The target was an AP2-like DNA-binding integrase family protein from an unclassified Kribbella, possibly just one domain of it.

Target sequence: MSRPHLPIGTWGNVRSRAERKDAEGKVVSWRASAYFRDHDGHTREVTASAKTKGAAEHRLLTKLRDRAKITQYS

Starting minibinder: MPKAKKKGGKLSPEERAAYRAHFRRFLAILKAGDRAGALAALREVFDDEDAEKIYESFSEIILPRKARESEMDQYADGLVEIYEELA

Every structure and binding effect described here was computed, and none was measured.

## Mutant 1: E60K, I61F, I82F

In the starting binder, E60 hydrogen-bonded to target W11 and I61 lay against target E57 and L61, both from helix 3. I82, on helix 4, met target A55 and H58. Swapping all three was predicted to be very harmful. The complex could not be modelled reliably. Two phenylalanines may have crowded the target's helix, though the charge reversal could also have contributed.

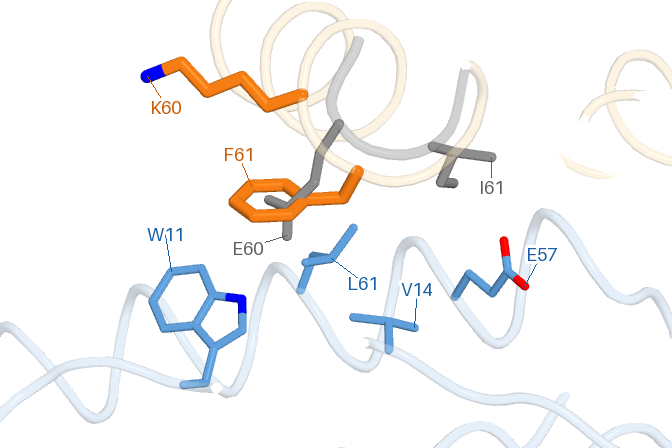
I61F and E60K near target W11, V14, E57 and L61, with old side chains in gray, new ones in orange and target residues in blue. Each close-up shows one of several predicted models, with close polar atoms joined by dashes; the text counts only contacts that most of the models share.

## Mutant 2: E81F

Binder E81, on helix 4, rested against target K51, T52 and A55, hydrogen-bonding to the backbone of K51 and T52 and to the T52 side chain. The swap was predicted to be harmful. Phenylalanine touched the same three residues but made no hydrogen bonds, suggesting that this target loop favored a polar partner.

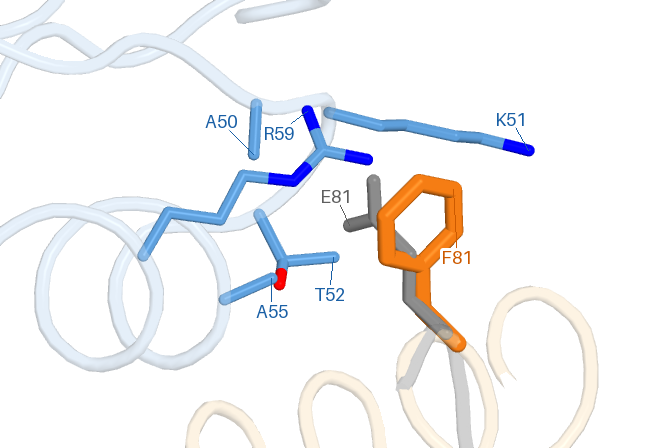
E81F beside target K51, T52 and A55.

## Mutant 3: E56Q, S57Q, Q74A

On binder helix 3, E56 formed a salt bridge with target R65, while S57 hydrogen-bonded to target H58 and R65 and nestled against H58 and L61. Q74, on helix 4, grazed target W30 and K53. The combination was predicted to be very harmful.

Q56 only brushed R65, Q57 hydrogen-bonded to H58 and T62, and A74 made no lasting contact. Binder F58 gained contact with target H58, but E60 lost its bond to W11. Losing both polar links to the target's arginine was a plausible cause, although no swap was tested alone.

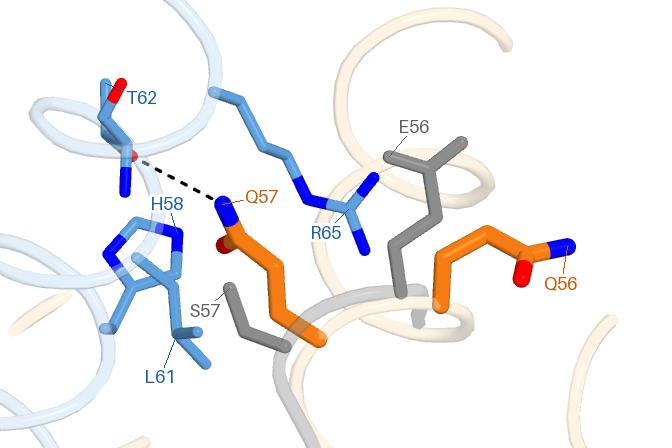
S57Q and E56Q near target H58, L61, T62 and R65.

## Mutant 4: Y75M

Binder Y75, on helix 4, lay against target K53 and G54 and hydrogen-bonded to E57. Replacing it was predicted to be harmless but brought no gain, so tyrosine stayed.

Methionine made no persistent contact, and binder S57, F58 and E60 lost contacts with target L61, G54 and W11, respectively. However, binder I62 now met target G54, E57 and H58, which may have compensated.

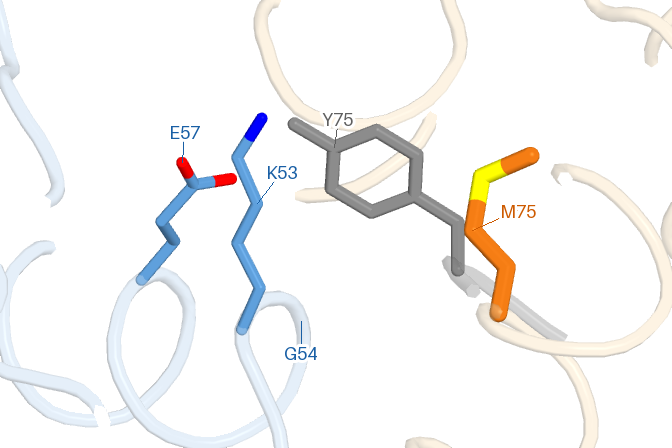
Y75M beside target K53, G54 and E57.

## Mutant 5: A76V

Binder A76, on helix 4, had no lasting contact with the target. Valine here was predicted to be helpful, and this mutant became the running best. V76 did not engage the target either, leaving the gain unexplained by contacts. The larger side chain might have improved packing within the binder.

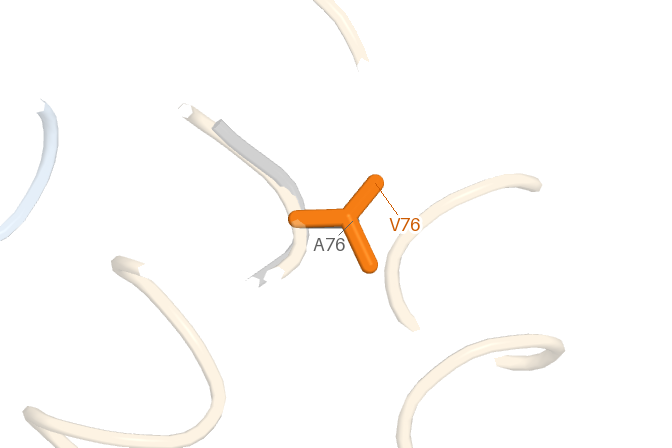
A76V, with no target residue close enough to be drawn.

## Mutant 6: A36E

Binder A36 sat on helix 2, away from the interface. The swap was predicted to be harmless, and the running best kept its alanine. Glutamate also stayed out of contact, so its charge probably had little opportunity to affect the target.

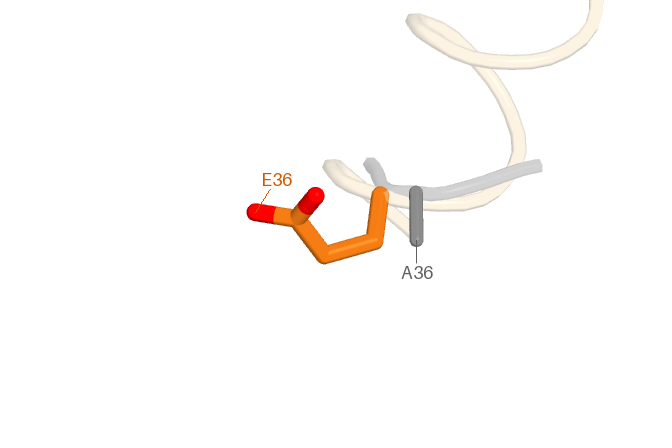
A36E, with no target residue near enough to show.

## Mutant 7: P64K, R65M, S70E

Binder P64 and R65, on helix 3, and S70, on helix 4, all lacked stable target contacts. Together the swaps were predicted to be helpful, and they joined A76V in the running best.

M65 settled against target V14, while K64 and E70 remained out of contact and binder I61 lost touch with target E57. Methionine suited the nonpolar valine, and removing proline might have steadied the helix, but no single swap could be credited.

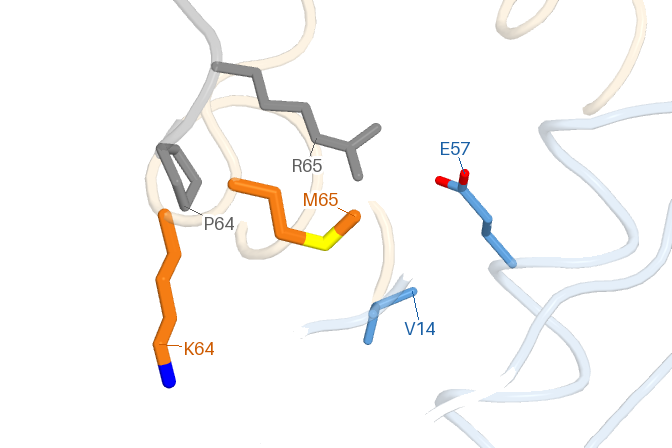
R65M and P64K near target V14 and E57, with the old binder laid onto the new pose.

## Mutant 8: I61W, Y75I, I82V

In the running best, binder I61 touched target L61, and I82 touched A55 and H58. Y75 lay across target K53, G54 and E57, hydrogen-bonding to the last. This mutant was predicted to be very harmful and yielded no trustworthy pose. Enlarging one side chain while shrinking two may have spoiled the fit along the target's helix.

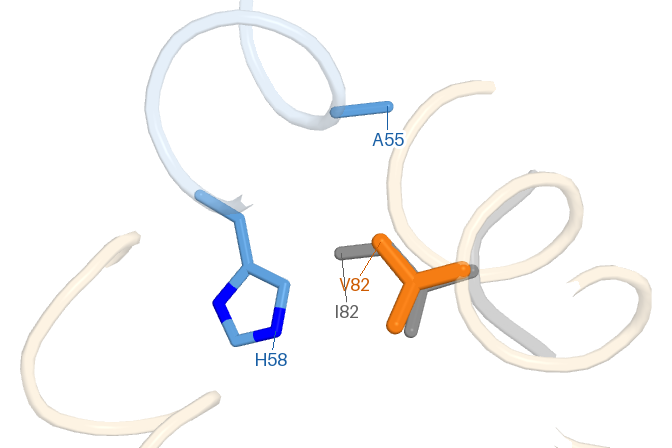
I82V beside target A55 and H58.

## Mutant 9: G78H

Binder G78, on helix 4, made only glancing contact with target T52, G54 and A55. This one swap was predicted to be very harmful. No dependable binding arrangement emerged. Glycine has no side chain, and the helices probably approached too closely here to admit a histidine ring.

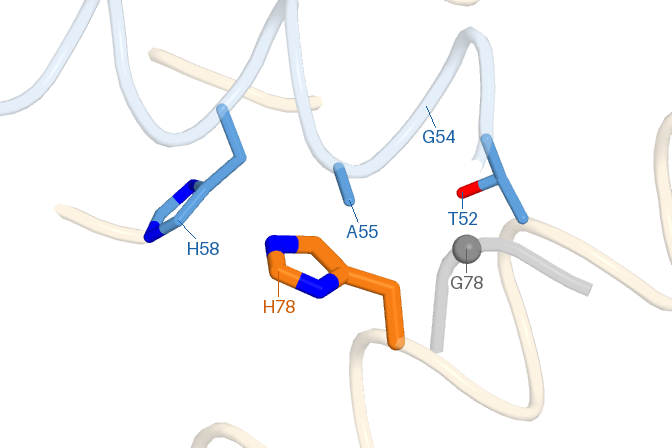
G78H facing target T52, G54, A55 and H58.

## Mutant 10: Q74V, E81N, E85Q

Along binder helix 4, Q74 leaned on target K53, E81 hydrogen-bonded to K51 and T52, and E85 formed a salt bridge with R59. The three swaps were predicted to be very harmful, with the binder's placement left uncertain. Removing two negative charges opposite a basic surface was a likely contributor, and the shorter asparagine may not have reached the target loop.

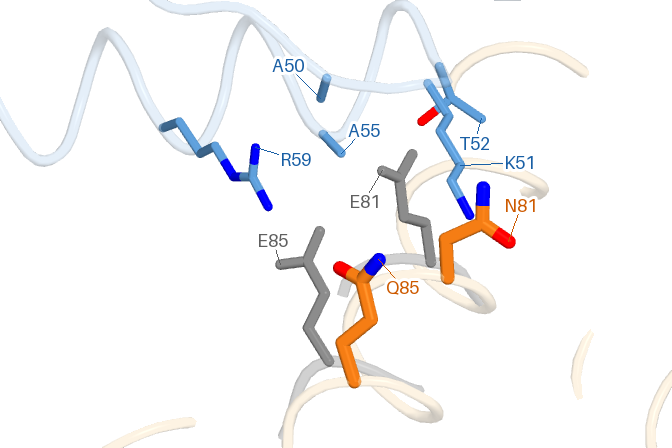
E81N and E85Q near target K51, T52, A55 and R59, with the mutant laid onto the earlier design's pose.

## Mutant 11: I61R

Binder I61 made a nonpolar contact with target L61. Arginine in its place was predicted to be harmful.

R61 touched target V14 and E57, hydrogen-bonding to the V14 backbone and forming a salt bridge with E57. Binder F58 and Q74 also gained contacts with target G54 and W30. Yet target L61 lost its contacts with binder positions 57 and 61, binder E56 no longer rested on target R65, and E60 lost its bond to W11. The new polar links apparently did not repay the disturbed fit of helix 3.

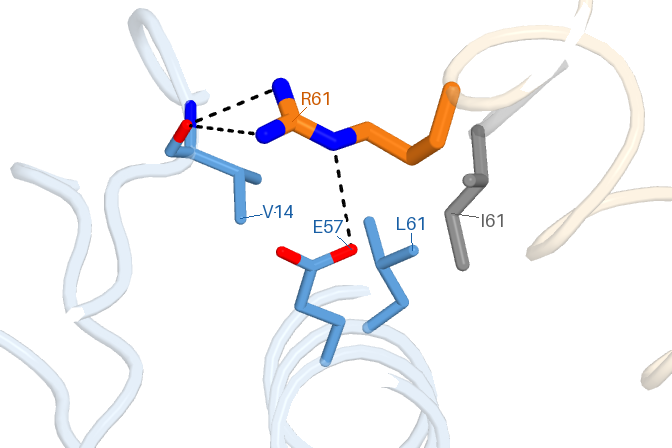
I61R among target V14, E57 and L61.

## Mutant 12: E81M

Binder E81 still held the target's K51–T52 loop through hydrogen bonds and touched A55. Methionine was predicted to be harmful here. It kept contact with K51 and T52 but lost A55 and the hydrogen bonds, while binder F58 and I61 picked up target G54 and E57. As with phenylalanine, nonpolar contact seemed a poor substitute for the carboxylate.

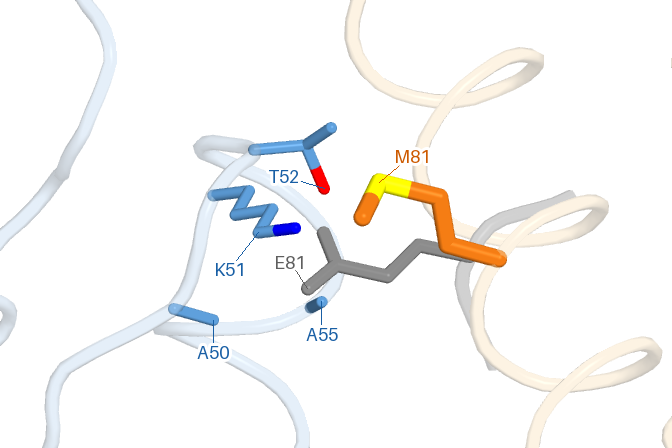
E81M beside target K51, T52 and A55.

## Mutant 13: E60Q

Binder E60 hydrogen-bonded to target W11 and lay against L61. The swap was predicted to be harmless, and it was not carried forward. Glutamine only skimmed both residues, suggesting that neither the charge nor the hydrogen bond was essential.

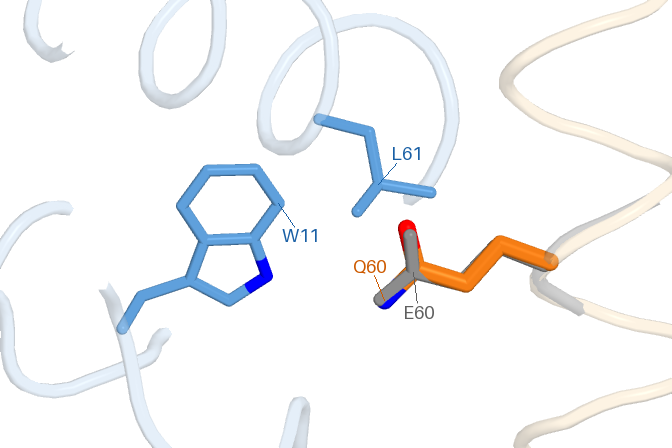
E60Q near target W11 and L61.

## Mutant 14: I54V, E56R, G78K

On binder helix 3, I54 touched target H58 and E56 paired with target R65, while G78 on helix 4 lay near target T52, G54 and A55. Changing them together was predicted to be very harmful. No credible complex was obtained. Arginine would be expected to repel target R65, and lysine probably met the same lack of room as histidine had at 78.

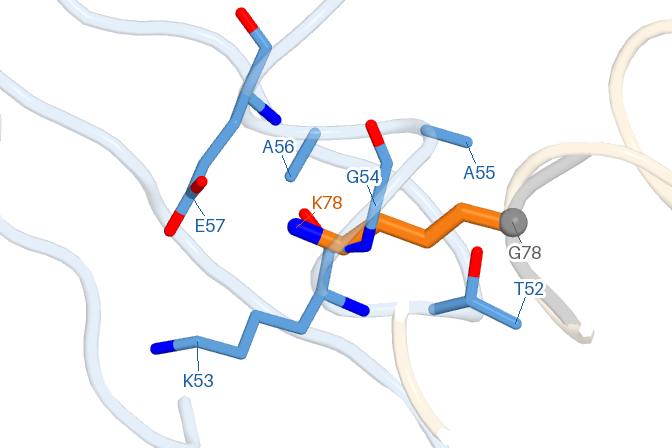
G78K near target T52, G54 and A55, with the mutant laid onto the earlier design's pose.

## Mutant 15: E56L, S57V, E81K

Binder E56 and S57 both made polar links to target R65, S57 also bonded to H58, and E81 engaged K51 and T52. This set was predicted to be very harmful and left the binding mode unresolved. Leucine and valine side chains cannot hydrogen-bond, and lysine brought positive charge toward target K51, so both polar patches may have been disrupted.

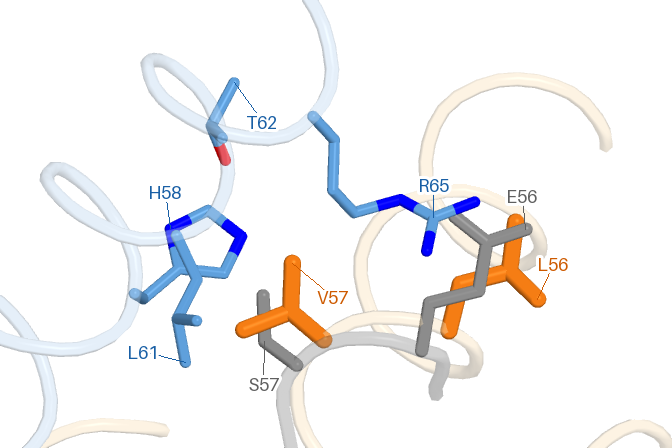
S57V and E56L near target H58, L61, T62 and R65.

## Mutant 16: F58Q, E60M, E81Q

Binder F58, on helix 3, lightly touched target G54 and H58. E60 contacted target W11 and L61, and E81 bonded to K51 and T52. These swaps were predicted to be very harmful, and the binder could not be placed with confidence. Neutralizing E81 may have weakened its hydrogen bonds, while losing F58 could have loosened the binder's own packing. Their effects could not be separated.

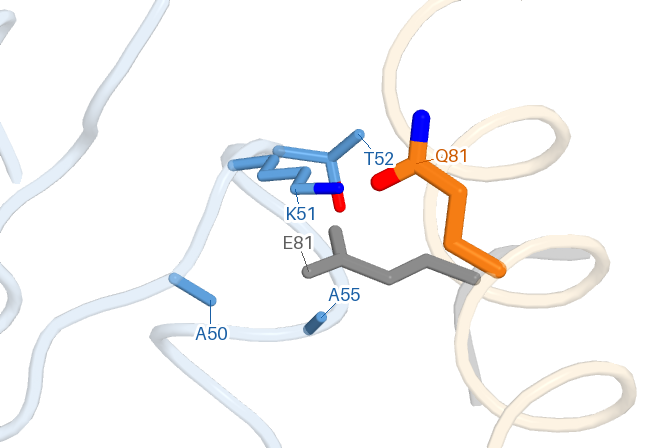
E81Q beside target K51, T52 and A55, with the mutant laid onto the earlier design's pose.

## The final design

The overall best was mutant 7, carrying P64K, R65M, S70E and A76V. It was predicted to bind far better than the start, with a confidently modelled interface.

Final sequence: MPKAKKKGGKLSPEERAAYRAHFRRFLAILKAGDRAGALAALREVFDDEDAEKIYESFSEIILKMKAREEEMDQYVDGLVEIYEELA

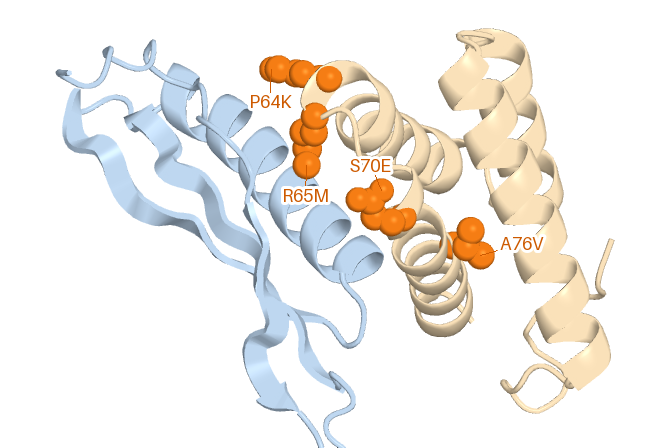
The final complex, with the target in pale blue, the binder in pale orange and side chains that differ from the start as orange spheres.

## What this target wants

The predictions favored binder helices 3 and 4 lying close against the target's helix, with acidic side chains meeting its basic ones: binder E56 with target R65, E71 with K53, and E85 with R59. Single swaps gave the clearest support to glutamate at binder 81, for hydrogen bonds to the K51–T52 loop, glycine at 78, for close approach, and isoleucine at 61, against target L61.

The favored design also kept a small polar S57 by target H58 and R65, nonpolar I54 and I82 by H58, and M65 on V14, though these were never tested alone. V76 was favored without touching the target, while binder positions 36, 60 and 75 each tolerated a replacement.

The predictions argued against bulk at 78, nonpolar side chains at 81 and arginine at 61, and less directly against stripping the polar partners from target R65.